User: Which surface of the DUF306 domain-containing protein from Hydrogenophaga does this nanobody cover?

Target: MRAMRTPHHLCLIVLACLLAPPVWSQATLDGNWRATFATEGAEGREAMVELKGGTGTWTTYARSDKDKRDACVGRPLPLSITGDPAARLDLKLDASSAVAGCRDRKATLQRTDDKTLEGTFDNGRTIKLVRQ

Starting binder: QLQLQESGPGLVKPSETLSLTCTVSGGSRSSPFYYWGWIRQPPGKGLEWIGHIDSKGNTKYEPSLENRVTISVDTSKNQFSLKLSSVTAADTAVYYCARYDLEFKKTHRGQGTLVTVSS

Backbone model:
């Protein structure tokens, strides 16, 4: 009985291909995105999201002079985005790591067209990203 | 809630400079998503675009006005301004300041202020 080891070598080649994420999947999210979202108080808020390689920054823009005193507004805060751009993306805003007292947020997003991601924060409020 | 309020003299003499200020409240002045500009409506005519300025300070003007118009921003006062030099009776109009959202093709404008050019 001769055991053929050819399937073992073929499995390693196939396994290596399955373990490597497509290089283009991270690059398809790279760039600048305009986020529109609601916060407490029901006014539309806006942020710039800058992504490279699944990580980046979130900068919320001031709506008024009162916002200028908020250390969590106008400052780039660290974020990451993970998952499959063709299906489901998970966004994590790690604001508290950069500024104590700033609230971390999580959102689930999906691509709705070539330049648009839409979804909700974990508190149910909506968020939309439009590529700039 | 975004509010835009025009201010300045309602009467300007021919050959002088028309100067208007727009005060902005309830909006993001530092946001890269908006253009800030001026439009006017002469009596009995439609709206005419004058020009705008972006968050980086880049301006664009109506070509026929380009040599007479200046739009500037005062971020410390949450204001932007229009200067139109060498005015004539043809510059009599209701002047509006506006915020443009080119991505969503949406314009927010003020209530307008009448400027009459007359001796």
């Amino acid at each position: 009985m001769r055991a053929m080891r050819t399937p073992h070598h073929l499995c390693l080649i196939v396994l290596a291909c399955l373990l490597a994420p497509p290089v283009w999947s991270q690059a398809t999210l790279d760039g600048n995105w305009r986020a529109t979202f609601a916060t407490e108080g029901a006014e539309g808020r806006e942020a710039m999201v800058e992504l490279k390689g699944g990580t980046g920054t979130w900068t919320t823009y001031a709506r008024s002079d009162k916002d200028k005193r908020d250390a969590c507004v106008g400052r780039p805060l660290p974020l990451s985005i993970t998952g499959d751009p063709a299906a489901r993306l998970d966004l994590k805003l790690d604001a508290s790591s950069a500024v104590a007292g700033c609230r971390d947020r999580k959102a689930t997003l999906q691509r709705t067209d070539d330049k648009t991601l839409e979804g909700t924060f974990d508190n149910g409020r909506t968020i939309k990203l439009v590529r700039q | 809630q975004l509010q835009l309020q025009e201010s300045g003299p309602g009467l300007v003499k021919p050959s002088e400079t028309l100067s208007l200020t727009c005060t902005v409240s309830g909006g993001s002045r530092s946001s890269p998503f908006y253009y800030w500009g001026w439009i006017r409506q002469p009596p009995g005519k439609g709206l005419e675009w004058i020009g705008h300025i972006d968050s980086k300070g880049n301006t664009k003007y109506e070509p026929s006005l380009e040599n007479r118009v200046t739009i500037s921003v005062d971020t410390s006062k949450n204001q932007f301004s229009l200067k139109l030099s060498s005015v004539t009776a043809a510059d009599t109009a209701v002047y509006y300041c506006a915020r443009y959202d080119l991505e969503f093709k949406k314009t927010h404008r003020g209530q307008g202020t009448l400027v009459t050019v007359s001796s």

Advisor: It covers target strands carrying Arg34, Glu46, Ala47, Met48 and Val130, along with Gln132 and a loop bearing Tyr61, Ala62 and Arg63. The binder's CDR1 loop makes most of the contact, while CDR3 reaches Arg34 and Val130. Numbering is sequential along each chain. The structures, and every verdict on whether binding rises, falls or holds, are computed rather than measured. Each candidate is compared with the reference, the best design so far.

User: How would glutamate 103 to phenylalanine and phenylalanine 104 to glutamate change the binder's engagement?

Advisor: They greatly weaken predicted engagement. In the binder's CDR3, Glu103 rests against target Val130 and Phe104 against target Arg34. The swapped version cannot be placed reliably, so its contacts are unknown.

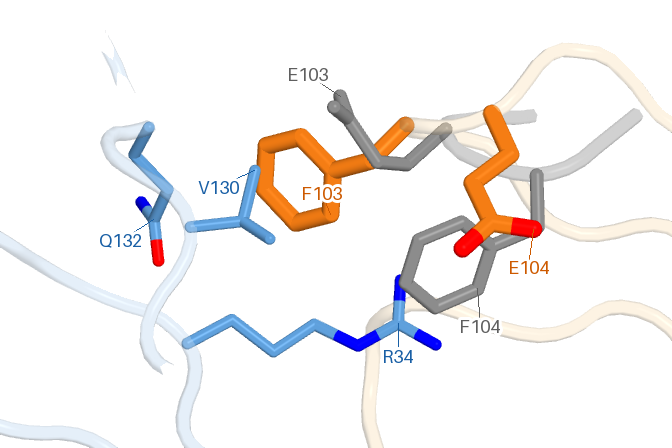
Glutamate 103 to phenylalanine and phenylalanine 104 to glutamate, with old side chains gray, new ones orange, and target Arg34, Val130 and Gln132 blue. The close-ups each come from a single predicted structure, whose polar contacts are dashed; the text goes by what most predictions agree on, which may be fewer bonds.

User: Is it true that serine 28 to threonine, arginine 29 to valine and leucine 102 to isoleucine make a poorer binder?

Advisor: No, this candidate is predicted to bind more strongly and becomes the reference. Binder Ser28 lay against target Ala62, whereas Thr28, with its extra methyl group, meets target Tyr61. Binder positions 29 and 102 have no lasting target contact before or after, but none of the three replacements can be credited alone.

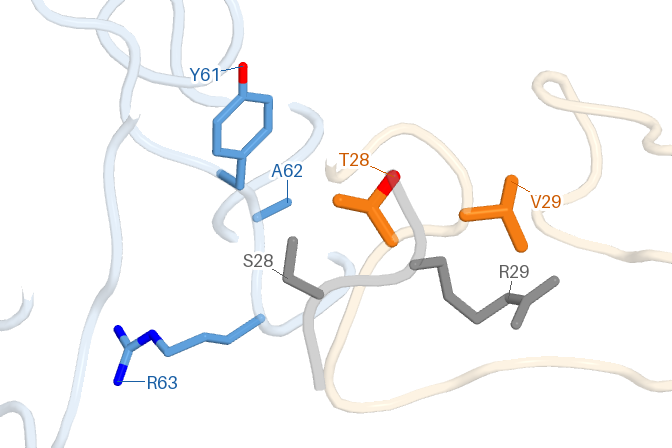
Serine 28 to threonine and arginine 29 to valine, with target Tyr61, Ala62 and Arg63.

User: Should glutamate 103 to phenylalanine alone make binding worse?

Advisor: Yes, the prediction is far worse than the reference. There, binder Glu103 touches target Val130 and hydrogen-bonds to Gln132. Phenylalanine's side chain cannot make that bond, which may contribute, but no dependable binding position emerges to check this.

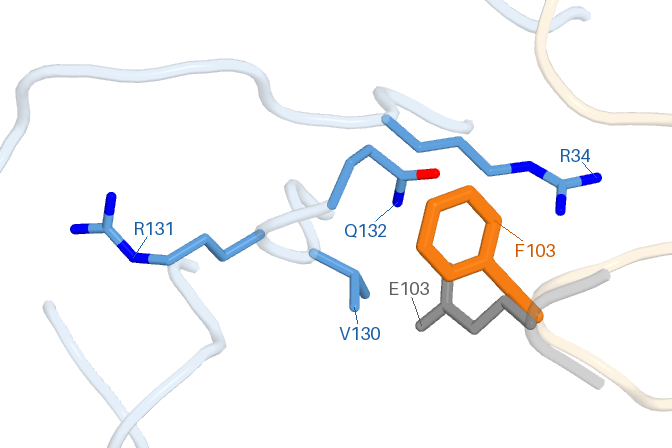
Glutamate 103 to phenylalanine, overlaid on the earlier pose, with target Arg34, Val130 and Gln132.

User: Is the effect of serine 31 to isoleucine on affinity positive, negative or null?

Advisor: Negative, as computed. Ser31 in the binder's CDR1 sits against target Tyr61, and with isoleucine the binder's placement becomes uncertain. A larger, branched, nonpolar side chain probably fits this spot poorly.

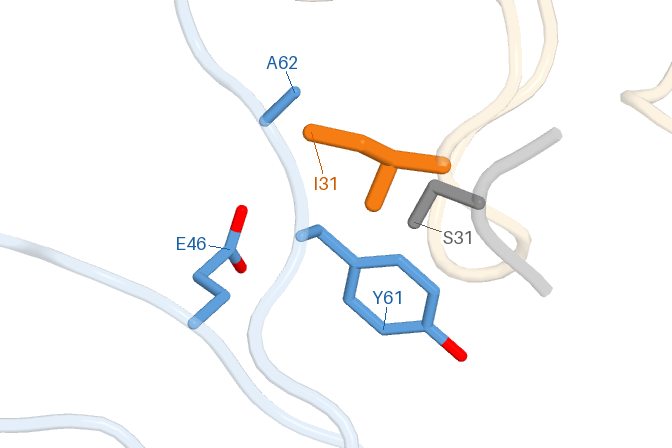
Serine 31 to isoleucine, with target Glu46, Tyr61 and Ala62.

User: Do glycine 27 to tyrosine, serine 31 to phenylalanine and phenylalanine 33 to leucine compromise binding?

Advisor: Yes, predicted binding suffers severely, with no trustworthy arrangement of the complex. In the reference, binder Gly27 shares a backbone hydrogen bond with target Arg63, and binder Ser31 meets target Tyr61. Binder Phe33 nestles among target Arg34, Glu46, Ala47, Met48, Tyr61 and Gln132. Any of the replacements could upset this fit.

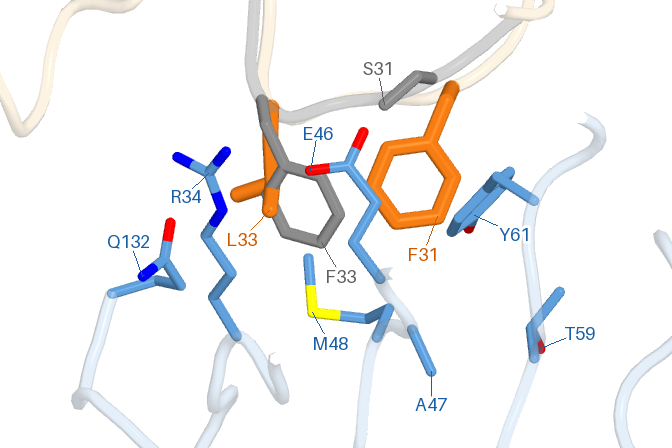
Phenylalanine 33 to leucine and serine 31 to phenylalanine, overlaid on the earlier pose, with target Arg34, Glu46, Met48 and Tyr61.

User: Does the candidate with threonine 28 to serine, serine 30 to phenylalanine and isoleucine 102 to proline bind less well?

Advisor: No, it is expected to bind about as well, and the reference stays. Binder Phe30 leans on target Tyr61, which Ser30 only grazed, while binder residue 28 leaves that tyrosine and just brushes target Ala62. Pro102 makes no stable contact. Binder Tyr34 loses its hydrogen bond to target Arg34, and binder Glu103 lets go of Val130 and Gln132, so gains and losses may cancel.

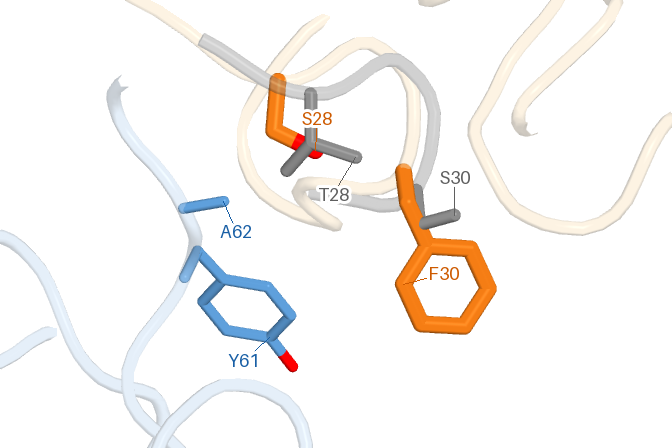
Threonine 28 to serine and serine 30 to phenylalanine, with target Tyr61 and Ala62.

User: How would phenylalanine 33 to leucine alone change engagement?

Advisor: It sharply weakens modelled engagement, leaving no reliable placement. Leucine is also hydrophobic, but it probably cannot match the broad, flat ring that lies among target Arg34, Met48, Tyr61 and their neighbours.

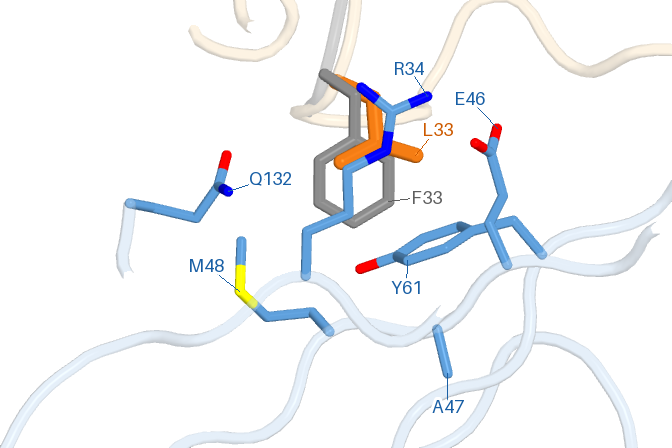
Phenylalanine 33 to leucine, overlaid on the earlier pose, with target Arg34, Glu46, Ala47, Met48 and Tyr61.

User: Is it true that valine 29 to isoleucine, glutamate 103 to phenylalanine and phenylalanine 104 to glutamate make a poorer binder?

Advisor: No, predicted binding is comparable, so the reference stands. Binder Phe103 lies against target Val130 and Gln132 without the former hydrogen bond, Glu104 gives up the contact with target Arg34, and residue 29 still has no steady partner. Binder Gly27 loses its bond to target Arg63, but new hydrogen bonds join binder Thr28 to target Ala62's backbone and binder Thr75's backbone to target Lys68. The contacts do not explain why the same swap at 103 and 104 fares so much worse in the starting binder.

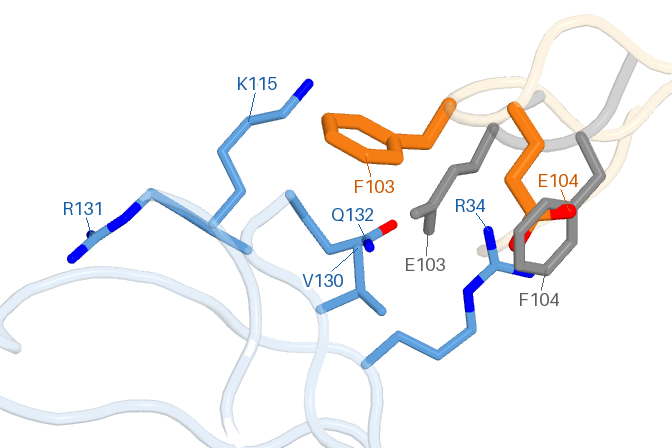
Glutamate 103 to phenylalanine and phenylalanine 104 to glutamate, with target Arg34, Val130 and Gln132.

User: Should the candidate with glycine 26 to asparagine and phenylalanine 104 to leucine bind worse?

Advisor: No, it is predicted to bind better and becomes the reference. Binder Gly26 had a backbone hydrogen bond with target Arg63, whereas Asn26 only skims Arg63, Ser64 and Asp65. Binder Leu104 loses the contact with target Arg34. Elsewhere, binder Ser31 gains a hydrogen bond to target Glu46, which may outweigh these losses, though neither replacement is isolated.

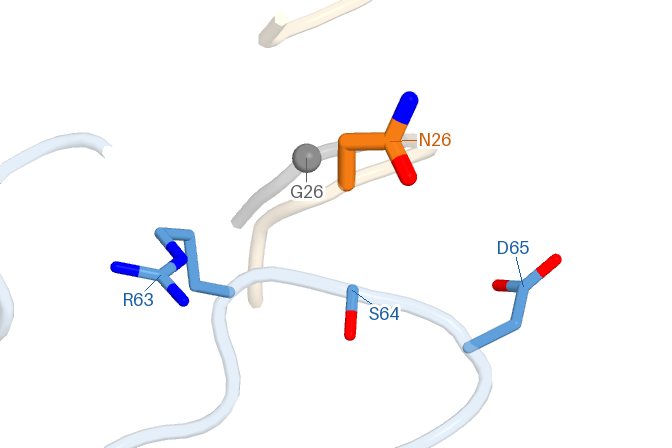
Glycine 26 to asparagine, with target Arg63, Ser64 and Asp65.

User: Is the effect of aspartate 101 to serine with glutamate 103 to leucine positive, negative or null?

Advisor: Strongly negative for predicted affinity. In the reference, both binder carboxylates form salt bridges with target Arg34, and Glu103 also contacts Val130 and Gln132. Removing both charges plausibly costs CDR3 its hold on the arginine, although the resulting complex is too uncertain to inspect.

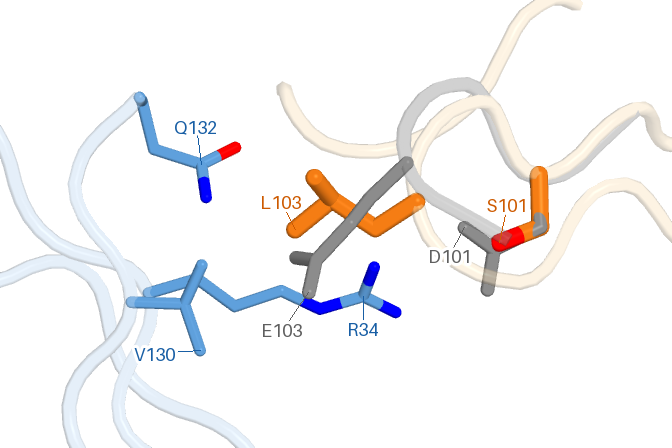
Aspartate 101 to serine and glutamate 103 to leucine, overlaid on the earlier pose, with target Arg34, Val130 and Gln132.

User: Do asparagine 26 to glycine, serine 55 to valine and threonine 107 to aspartate compromise binding?

Advisor: Yes, computed binding declines. Binder Gly26 regains its backbone bond with target Arg63, but binder Thr28 and Ser31 come away from target Tyr61, and Ser31 loses its bond to Glu46. That looser CDR1 fit may explain the decline. Binder positions 55 in CDR2 and 107 in CDR3 have no persistent target contact either way, though they could act indirectly.

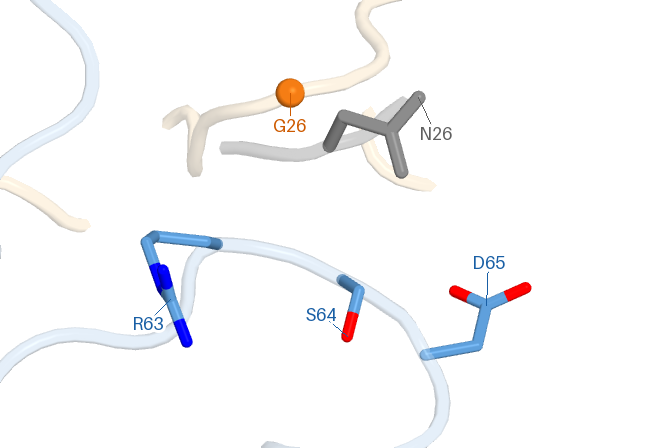
Asparagine 26 to glycine, with target Arg63, Ser64 and Asp65.

User: Does the candidate with serine 31 to valine, tyrosine 34 to phenylalanine and glutamate 103 to aspartate bind less well?

Advisor: Yes, less well in the prediction. Binder Val31 still meets target Tyr61 but cannot bond to Glu46, and Phe34 only grazes target Arg34 and Glu46, to which tyrosine hydrogen-bonded. Binder Asp103 keeps glutamate's contacts, so the missing hydroxyls are the likelier cause. The binder's Pro32 and Phe33 also lose target Met48 and Ala47 respectively, while its Thr28 trades target Tyr61 for a bond to Ala62's backbone.

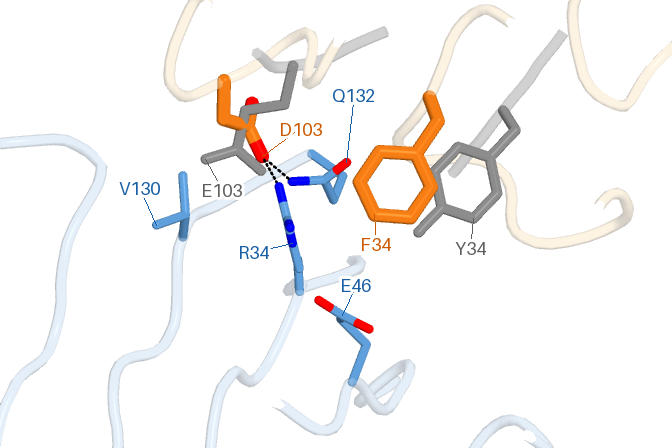
Glutamate 103 to aspartate and tyrosine 34 to phenylalanine, with target Arg34, Glu46, Val130 and Gln132.

User: How would serine 31 to tryptophan change engagement?

Advisor: It is predicted to weaken engagement greatly, and no credible placement remains. Binder Ser31 tucks against target Tyr61 while bonding to Glu46. Tryptophan removes the hydroxyl and is probably much too bulky.

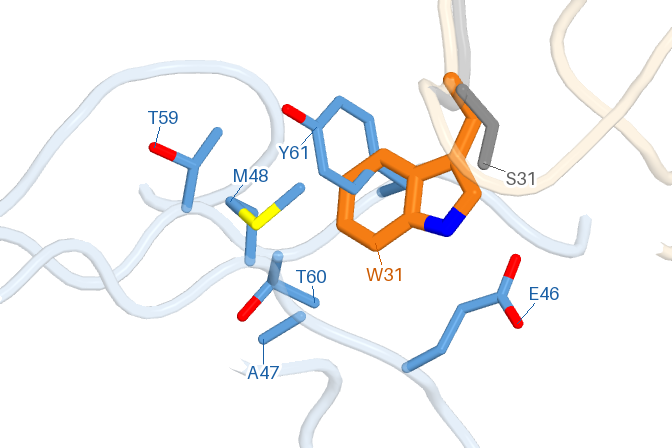
Serine 31 to tryptophan, overlaid on the earlier pose, with target Glu46, Met48 and Tyr61.

User: Is it true that glycine 27 to glutamine, serine 31 to arginine and phenylalanine 33 to leucine make a poorer binder?

Advisor: Yes, far poorer by prediction, with its position unresolved. Binder Gly27 only brushes target Ala62 and Arg63 in the reference, but the candidate also gives up the hydroxyl facing target Glu46 and the ring beside Met48. Leucine at 33 is very damaging alone, so this says little about the other replacements.

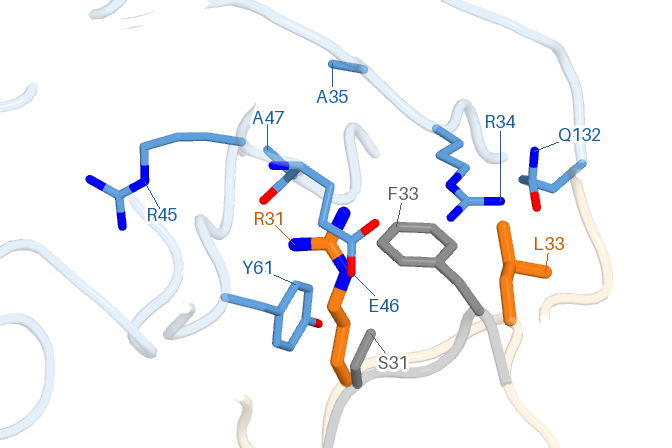
Phenylalanine 33 to leucine and serine 31 to arginine, overlaid on the earlier pose, with target Arg34, Glu46 and Tyr61.

User: Should serine 30 to threonine, serine 31 to lysine and proline 32 to leucine make binding worse?

Advisor: Yes, expected binding is far worse, and the new contacts cannot be trusted. Binder Ser30 hardly reaches target Tyr61, but Ser31 bonds to target Glu46 and Pro32 rests on target Met48 and Tyr61. Lysine may be too long despite its complementary charge, and losing proline may loosen the loop.

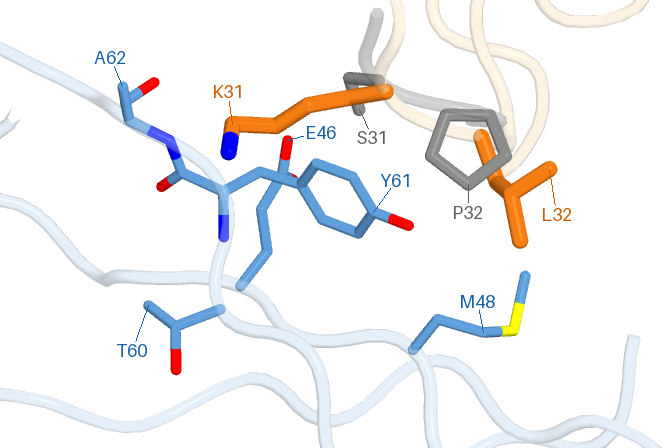
Proline 32 to leucine and serine 31 to lysine, overlaid on the earlier pose, with target Glu46, Met48 and Tyr61.

User: Is the effect of leucine 104 to threonine on affinity positive, negative or null?

Advisor: Positive, as modelled, and this candidate becomes the reference. Neither side chain at this CDR3 position holds a target contact, so contacts do not explain the gain. A smaller, more polar residue may simply suit a position outside the interface.

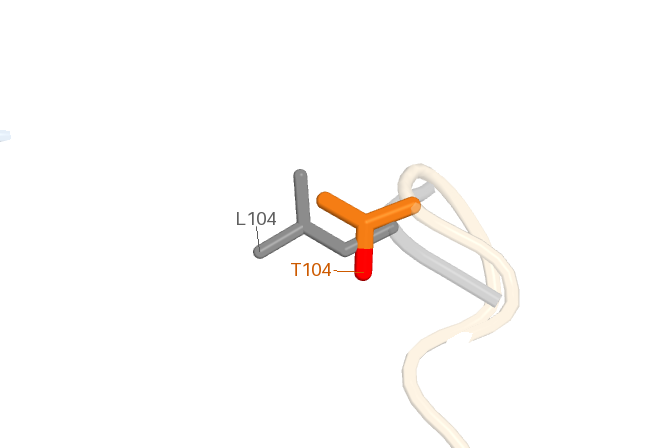
Leucine 104 to threonine, with no target residue near enough to draw.

User: Which design is best overall?

Advisor: The binder carrying Asn26, Thr28, Val29, Ile102 and Thr104 is predicted to bind far better than the start, with moderate confidence in its interface.

Final binder: QLQLQESGPGLVKPSETLSLTCTVSNGTVSSPFYYWGWIRQPPGKGLEWIGHIDSKGNTKYEPSLENRVTISVDTSKNQFSLKLSSVTAADTAVYYCARYDIETKKTHRGQGTLVTVSS

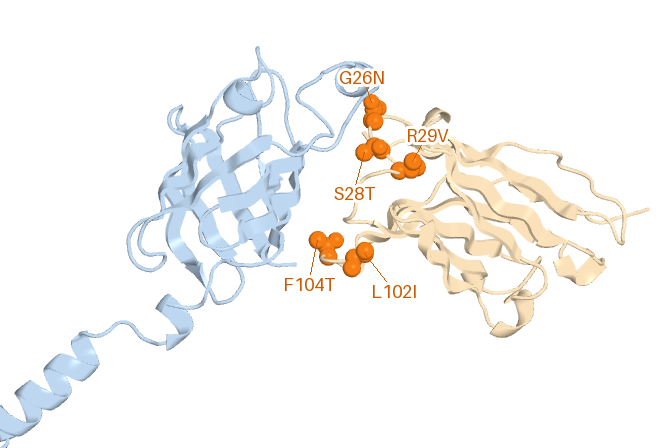
The final complex, with the target pale blue, the binder pale orange and side chains that differ from the start as orange spheres.

User: What does this target want from a binder?

Advisor: In CDR1, the predictions favor an aromatic ring at 33, set among target Arg34, Glu46, Ala47, Met48 and Tyr61, and a small hydroxyl-bearing serine at 31, beside target Glu46 and Tyr61. Single replacements support both. Combined replacements also suggest keeping binder Pro32 against target Met48 and Tyr61, and binder Tyr34 for hydrogen bonds to target Arg34 and Glu46. The best design reaches the target's Arg63 and Ala62 through the backbone of its Gly27 and through Thr28.

In CDR3, they favor acidic residues at 101 and 103 facing target Arg34, with 103 also reaching Val130 and Gln132, although one combination tolerates phenylalanine there. Position 104 needs no target contact and does better with threonine than leucine. The predictions argue against enlarging residue 31, putting leucine at 33, or removing both acidic side chains together.